Shaping an antibody to a Paenibacillus nucleotidyltransferase domain-containing protein

How does an antibody grip a surface where charged side chains lie among tyrosine, histidine and proline rings? Covering the rings can be favorable, but any polar group buried along the way needs a partner to replace the water it loses. That is the problem at this largely helical site on our target, a nucleotidyltransferase domain-containing protein from Paenibacillus. All structures and changes in binding described here are computed, with none measured.

Target sequence: MRSSEISNLNFLVEKEKLALAEVLHRIEGPFKVREAILFGSKARGDFEQESDIDLLVLTELEDHPENRHYLSDMLFDVNPCYEPPISVTYFNKDDWDSGKVLPTFKSNVLKDGVQVVF

Starting antibody Fv: VH: QITLKESGPTLVKPTQTLTLTCTFSGFSMSTSRVEVSWIRQPPGKALEWLALIFYNDVTGNNPSLKSRLTVTKDTSKNQVVLTMTNMDPVDTATYYCARSKSMTSFAYWGQGTLVTVSS VL: DIQMTQSPSSLSTSVGDRVTITCRASQGISIYVAWYQQKPGKAPKLLIYEAPTLLSGVASRFSGSGSGTDFTFTISSLQPEDVATYFCQQMKRNSATFGQGTKLEIK

Here is the predicted structure of the unmutated complex.
């Protein structure tokens, strides 16, 4: 899986890069983000113009309904300012590493994903 | 209008535990999605960040002091509380609470409270 | 832990002079630096955040620049009311750090 600075993500236009940077800036602290990975059609290069930006976030926080609610509310505030919207999938880092996620999903992310340096 | 005010003891003996309360108005942490920090300044010296708490109860602590610091909040009272254990005369300082403008900067400060640690 | 090394520690200069204060971060912090002014007996006042962004109501003679590890704070033309101590600050990974401060005086 390759790694890239946001400024070097050539499959994103400038407004998409700004949106990605803003989302990561807002969530890093409150959600103790350790890794961010772009996946899905944008990362594979088979996207349409209006395709969502699919972002995987690996955190030190345990999965709690309250944390999902806070993330959803924050994304609701940011996404209307940017098109296409950013879809965020959230996992605890230890759960991800130990294989407590669907094997097919993890395998596809590792194959096609781009790790974001932020 | 956003305001913050520190309250608590102004004189503490060595080894005692300091408890300071930040009472704020003009915002809700959950609605504004902000953090509140504690910062101190010994007389004539530099600012030292101590700890923060985010709207979702996630905390951060100054690594050199983290065993001594606890920060909590009471959203219903618009309060953030700092507890600092094993006070020493070197901990004599003005203690501030502050709220972010953005996640990385403090636009709103309390007036500060001087805490003196002496026998 | 990210250290902020601020220089100079003190500076004495004349009204109308250009003032430059620098901060170096021990690790990359992108643009996420803030600059504060503090007058004796008062709480710090935020002037600049996210490197060049001037807080609303702050005089235009104040400016900031930089990204990565090296950041600069500038007063284009020093005024008597600018006598204060100035601090840089960063926050990353739920931890904030201030520079040591720069005491600014008028000759």
């Amino acid at each position: 899986m390759r790694s890239s600075e946001i400024s070097n993500l050539n499959f994103l236009v400038e407004k998409e890069k700004l949106a990605l940077a803003e989302v990561l800036h807002r969530i890093e602290g409150p959600f103790k983000v350790r890794e961010a990975i772009l996946f899905g059609s944008k990362a594979r290069g088979d996207f349409e113009q209006e395709s969502d930006i699919d972002l995987l976030v690996l955190t030190e926080l345990e999965d709690h309904p309250e944390n999902r609610h806070y993330l959803s509310d924050m994304l609701f505030d940011v996404n209307p300012c940017y098109e296409p919207p950013i879809s965020v999938t959230y996992f605890n880092k230890d759960d991800w590493d130990s294989g407590k996620v669907l094997p097919t999903f993890k395998s596809n992310v590792l194959k096609d994903g781009v790790q974001v340096v932020f | 209008q956003i305001t913050l005010k520190e309250s608590g003891p102004t004189l503490v003996k060595p080894t005692q535990t300091l408890t300071l309360t930040c009472t704020f108005s003009g915002f809700s942490m959950s609605t504004s999605r902000v953090e509140v920090s504690w910062i101190r300044q010994p007389p004539g010296k530099a600012l030292e960040w101590l700890a923060l708490i985010f709207y979702n109860d996630v905390t951060g602590n100054n690594p050199s002091l983290k065993s001594r610091l606890t920060v909590t909040k009471d959203t219903s009272k618009n309060q953030v509380v700092l507890t600092m254990t094993n006070m020493d005369p070197v901990d004599t300082a003005t203690y501030y609470c502050a709220r972010s403008k953005s996640m990385t900067s403090f636009a709103y400060w309390g007036q500060g409270t001087l805490v003196t640690v002496s026998s | 832990d990210i250290q902020m090394t601020q220089s100079p520690s003190s500076l004495s200069t004349s009204v109308g002079d250009r003032v430059t204060i620098t901060c170096r971060a021990s690790q990359g912090i992108s643009i996420y630096v803030a600059w504060y002014q503090q007058k004796p007996g008062k709480a710090p006042k935020l002037l600049i955040y996210e490197a060049p962004t001037l807080l609303s109501g702050v005089a235009s003679r104040f400016s900031g620049s930089g990204s990565g590890t090296d950041f600069t704070f500038t007063i284009s033309s020093l005024q008597p009311e600018d006598v204060a101590t100035y601090f840089c600050q960063q926050m990353k990974r739920n931890s904030a750090t201030f520079g040591q401060g720069t005491k600014l005086e008028i000759k």

Numbering runs sequentially along each chain. Antibody residues carry the prefix VH or VL, and residues without one belong to the target. Each round compares one mutation with the working design, the best so far.

Round 1. VH R33, in CDR-H1, rests against D73 and forms a salt bridge with D77. Is R to G at position 33 a gain-of-affinity mutation?

Prediction: No, it reduces affinity. The variant has no reliable modelled pose, but glycine presumably gives up both the packing and the charge pairing.

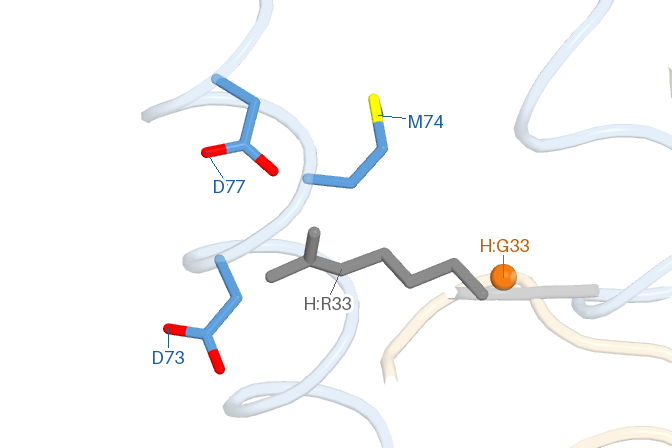
VH R to G at position 33, overlaid on the earlier pose near D73, M74 and D77, with the old side chain gray, the new residue orange and the target blue. Dashes in these pictures mark polar contacts in a single prediction; a bond that most other predictions lack is treated as absent in the text.

Round 2. VH V58, in CDR-H2, touches P30, K32 and L61. Does V to W at position 58 gain or lose affinity?

Prediction: It loses affinity. Where the variant sits is uncertain, though tryptophan may be too bulky for the space valine fills.

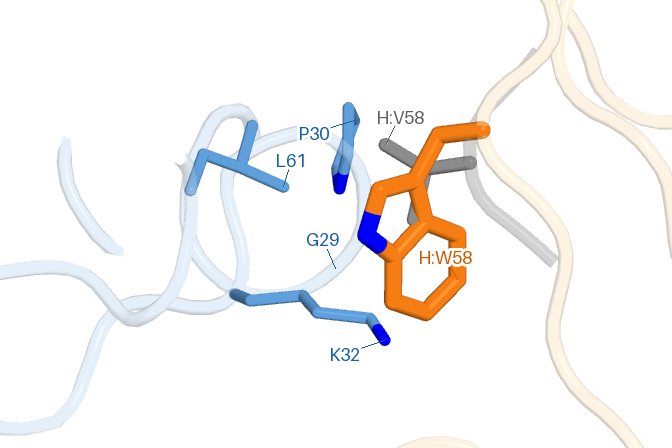
VH V to W at position 58, overlaid on the earlier pose near G29, P30, K32 and L61.

Round 3. VH Y55, in CDR-H2, lies against P30 and Y70. Can you tell whether Y to W at position 55 improves or worsens binding?

Prediction: It improves binding greatly, and the mutation joins the working design. Tryptophan keeps both partners, while VH V58 loses touch with L61. The larger side chain may cover the two target rings more fully.

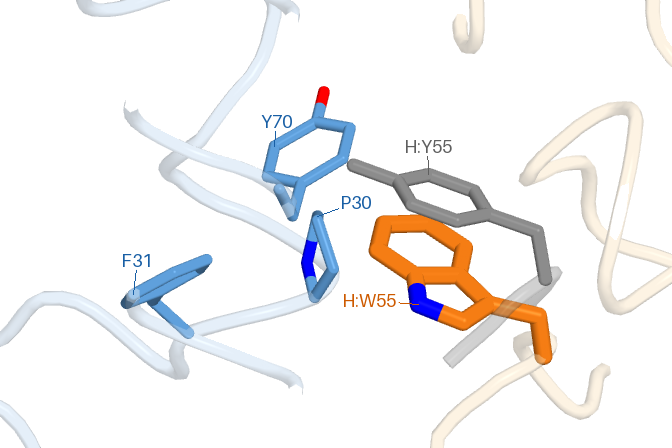
VH Y to W at position 55, with P30, F31 and Y70.

Round 4. VH N56, in CDR-H2, now hydrogen-bonds to N67 and the backbone of P30. Does the variant with N to F at position 56 lose affinity?

Prediction: Yes, much affinity is lost. No dependable pose emerges. The phenylalanine side chain can make neither hydrogen bond, which is a likely cause.

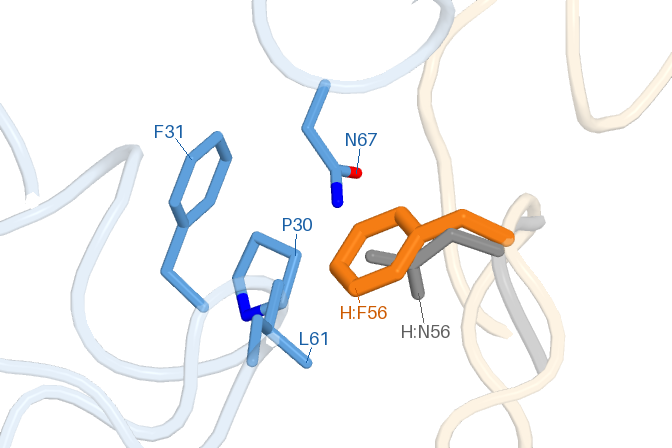
VH N to F at position 56, overlaid on the earlier pose near P30, F31, L61 and N67.

Round 5. VH W55 contacts P30 and Y70. Would W to R at position 55 be worth keeping for binding purposes?

Prediction: Not especially; binding barely changes, so tryptophan stays. Arginine keeps Y70, gives up P30 and forms a salt bridge with D73, while VH R33 shifts from Y70 and D73 to M74 and D77. The new charge pairing may offset the lost packing.

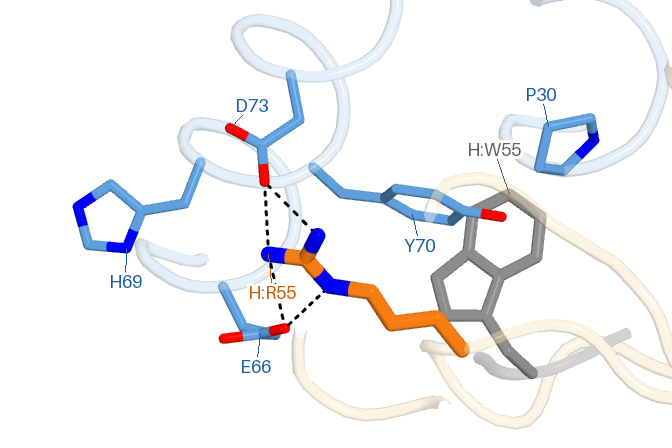
VH W to R at position 55, with P30, E66, H69, Y70 and D73.

Round 6. VH N56 links the P30 backbone and N67. Compared with the working design, does N to Y at position 56 gain or lose affinity?

Prediction: It loses a great deal. The variant cannot be placed with confidence. Tyrosine has a polar tip, but probably holds it too far out to replace the amide.

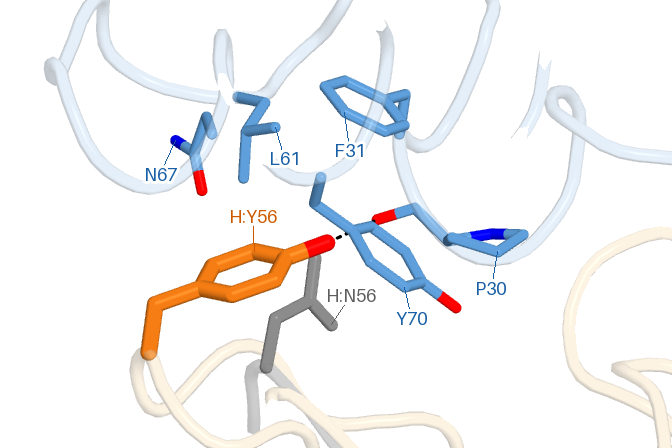
VH N to Y at position 56, with P30, F31, L61, N67 and Y70.

Round 7. VH F54, in CDR-H2, covers G29 and P30. Does F to E at position 54 bring a gain in affinity?

Prediction: No, affinity falls sharply. The new contacts are uncertain, but this glycine and proline patch plausibly suits a flat, nonpolar ring and offers nothing to balance a charge.

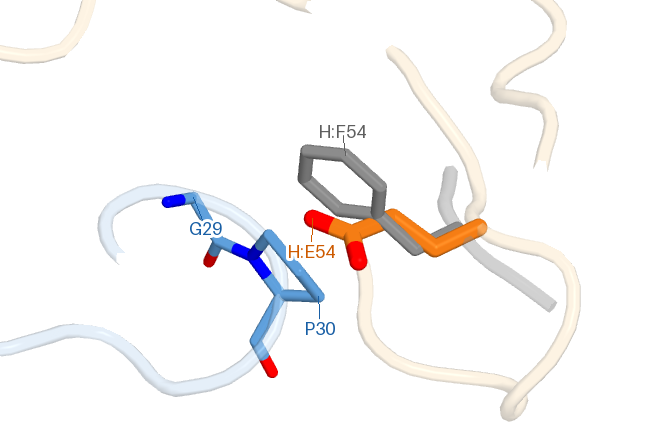
VH F to E at position 54, overlaid on the earlier pose near G29 and P30.

Round 8. VH N56 has its hydrogen bonds to N67 and the P30 backbone. Is affinity gained or lost with N to G at position 56?

Prediction: It is lost, by a wide margin, and the pose is unresolved. Glycine adds no bulk, so crowding alone is unlikely to explain the sensitivity of this position.

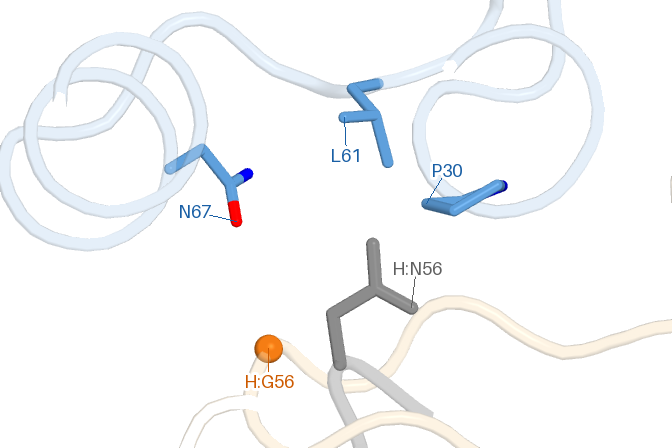
VH N to G at position 56, with P30, L61 and N67.

Round 9. In the working design, VH R33 touches Y70 and forms a salt bridge with D73. Can you tell whether R to W at position 33 improves or worsens binding?

Prediction: It improves binding and is carried forward. Tryptophan lies across E66, H69, Y70 and D73 and hydrogen-bonds to D73. VH W55 also reaches E66, while VH M103 leaves P30. Broad coverage of the helix, with a polar link retained, seems to outweigh the salt bridge.

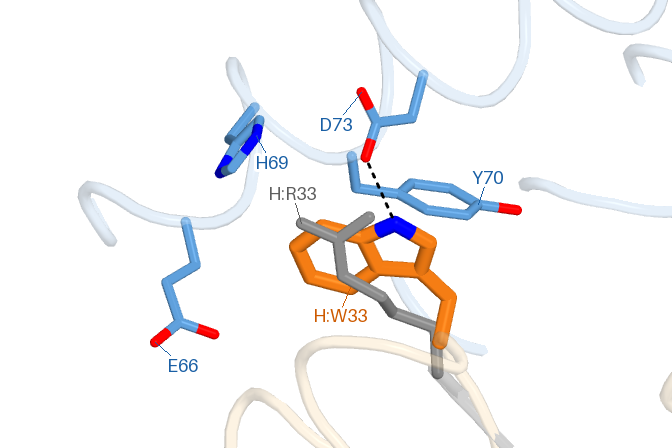
VH R to W at position 33, with E66, H69, Y70 and D73.

Round 10. VL P52, in CDR-L2, has no lasting contact with the target. Does P to K at position 52 cost affinity?

Prediction: No, affinity is roughly preserved, and proline stays. Lysine finds no partner either, which may explain the indifference, although VH W33 loses its packing against D73.

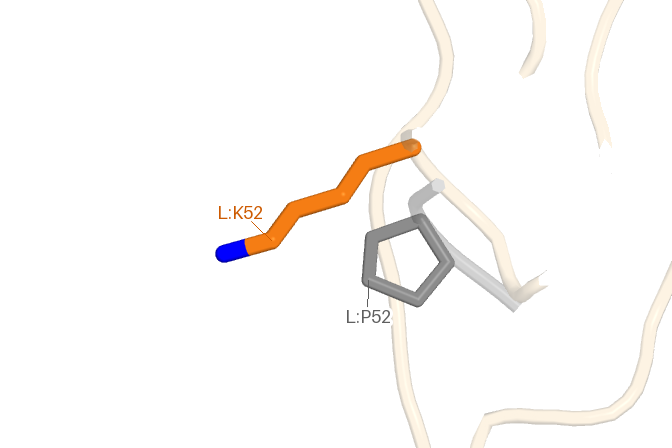
VL P to K at position 52, with no target residue near enough to draw.

Round 11. VH D57, in CDR-H2, does not consistently touch the target. If D to G at position 57 were adopted, would it be worth keeping?

Prediction: Not especially; binding hardly moves, so aspartate remains. Glycine also lacks a partner, suggesting that this side chain contributes little.

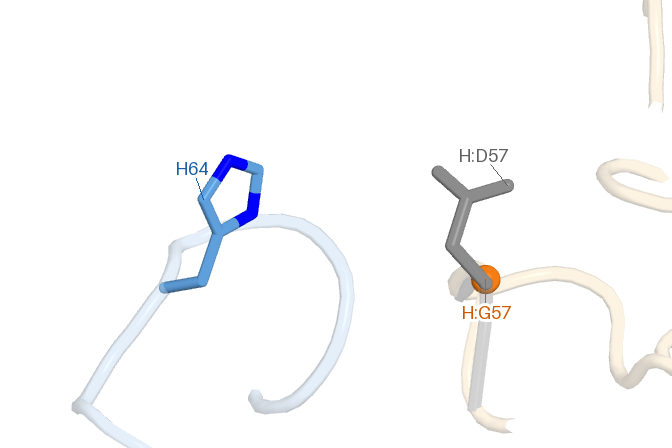
VH D to G at position 57, with H64.

Round 12. VH N56 still bonds to the P30 backbone and N67. Relative to the working design, does N to V at position 56 gain or lose affinity?

Prediction: It loses affinity heavily, and no trustworthy pose is found. Valine is close to asparagine in size, which points to the missing amide as the problem.

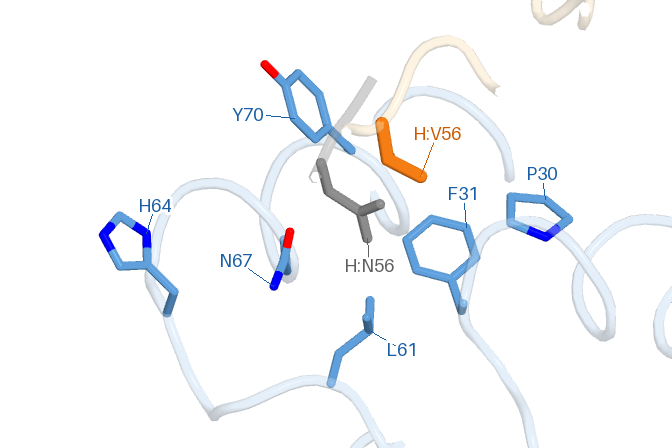
VH N to V at position 56, with P30, F31, L61, H64, N67 and Y70.

Round 13. Start again from VH N56, bonded to N67 and the P30 backbone. Is N to H at position 56 a gain-of-affinity mutation?

Prediction: No, it reduces affinity, though less severely than the earlier replacements. Histidine keeps the backbone bond and touches P30 and L61, but loses N67. Elsewhere, VH M103 meets Y70, VL Y32 bonds to E22, and the VL R93 backbone bonds to E28. Saving one of the two original bonds may soften the loss.

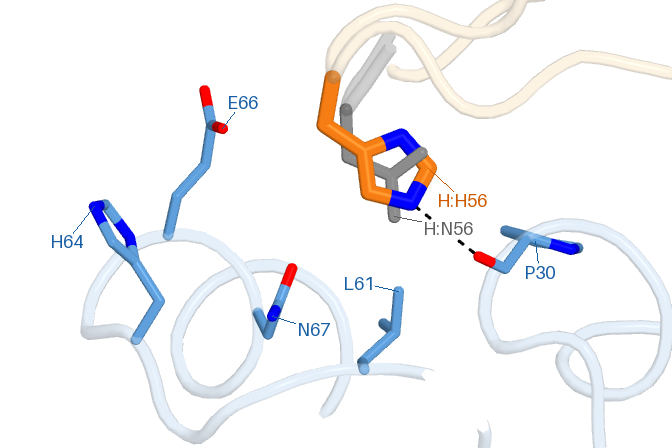
VH N to H at position 56, with P30, L61, H64, E66 and N67.

Round 14. VH T104, in CDR-H3, leans on H25. Does T to Y at position 104 gain or lose affinity?

Prediction: Neither; affinity is about the same, and threonine stays. Tyrosine still touches H25 and adds hydrogen bonds to the H25 and G29 backbones, while VL Y32 bonds to E22. These bonds may only repay the cost of displacing water.

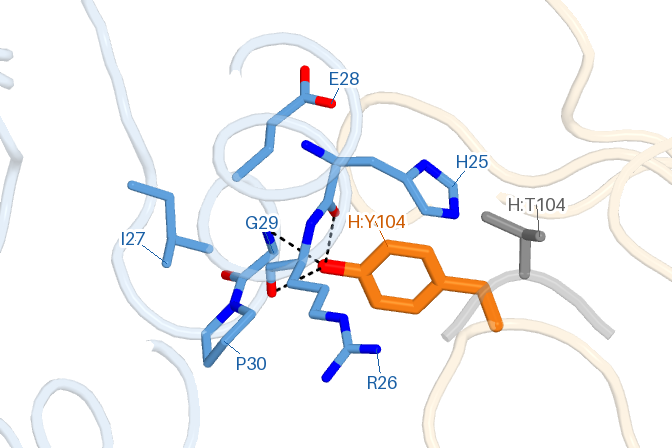
VH T to Y at position 104, with target residues H25 through P30.

Round 15. VL E50, in CDR-L2, sits near E22, another negative charge. Can you tell whether E to I at position 50 improves or worsens binding?

Prediction: It worsens binding. Isoleucine makes no stable contact, and VL N94 loses its hydrogen bond to the G29 backbone. Removing a repulsion would be expected to help, so the cause may be indirect.

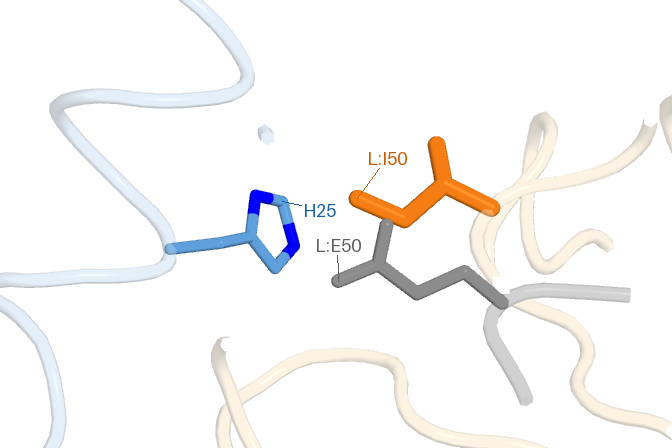
VL E to I at position 50, with H25.

Round 16. VL L55, in CDR-L2, has no regular partner on the target. Does the variant with L to Q at position 55 lose affinity?

Prediction: No, it gains affinity and becomes the working design. Glutamine has no steady partner either. However, VH S102 meets R26, the VH M103 backbone bonds to H25, and VL Y32 bonds to E22, while VH T104 leaves H25. CDR-H3 may settle differently, but the contacts do not show why.

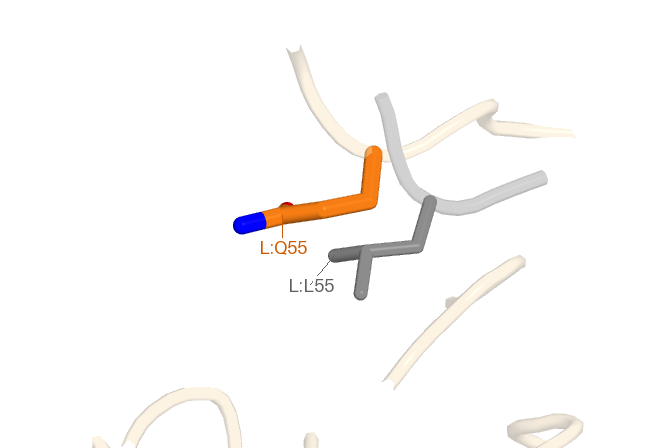
VL L to Q at position 55, with no target residue near enough to draw.

Round 17. VH W33 spans E66, H69, Y70 and D73, with a hydrogen bond to D73. Would W to G at position 33 be worth keeping?

Prediction: No, binding declines steeply. Glycine only grazes Y70. VH S32 picks up Y70, and VH M103 picks up P30 and Y70, but the VH M103 bond to H25 disappears, as does the packing of VH S102 with R26 and VL R93 with E28. The neighbors apparently cannot replace the broad ring.

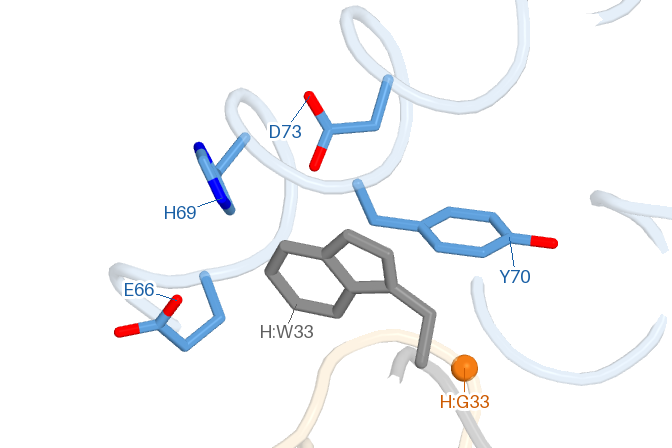
VH W to G at position 33, with E66, H69, Y70 and D73.

The best design overall carries Y to W at position 55 and R to W at position 33 in VH, plus L to Q at position 55 in VL. It is predicted to bind far better than the start, and its interface is modelled with confidence.

Final sequence: VH: QITLKESGPTLVKPTQTLTLTCTFSGFSMSTSWVEVSWIRQPPGKALEWLALIFWNDVTGNNPSLKSRLTVTKDTSKNQVVLTMTNMDPVDTATYYCARSKSMTSFAYWGQGTLVTVSS VL: DIQMTQSPSSLSTSVGDRVTITCRASQGISIYVAWYQQKPGKAPKLLIYEAPTLQSGVASRFSGSGSGTDFTFTISSLQPEDVATYFCQQMKRNSATFGQGTKLEIK

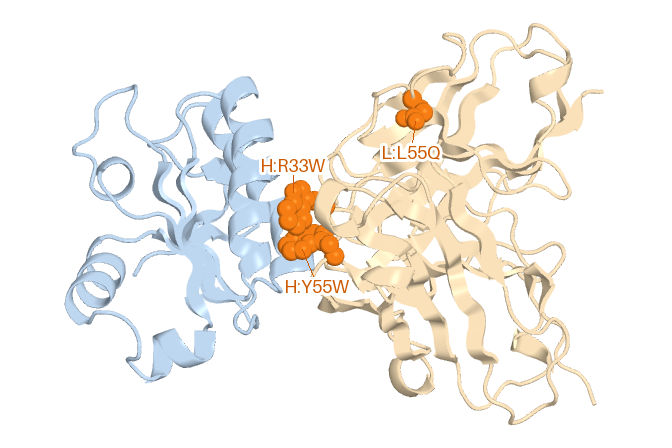
The final complex, with the target pale blue, the antibody pale orange and the side chains that differ from the start as orange spheres.

What does this target want from a binder? The predictions favor large side chains around Y70: tryptophan at VH 33, and tryptophan at VH 55, where arginine does about as well when tested alongside VH R33. Around P30, they favor phenylalanine at VH 54, compact valine at VH 58 and especially asparagine at VH 56, whose amide reaches both the backbone and N67.

In the final model, the CDR-H3 backbone and VL Y32 hold H25, VL R93 pairs with E28, and VL N94 bonds to the G29 backbone. Glutamine at VL 55 and glutamate at VL 50 are also favored, probably for indirect reasons. The predictions argue against glycine at VH 33, a negative charge at VH 54, a bulky ring at VH 58 and every tested replacement of VH N56.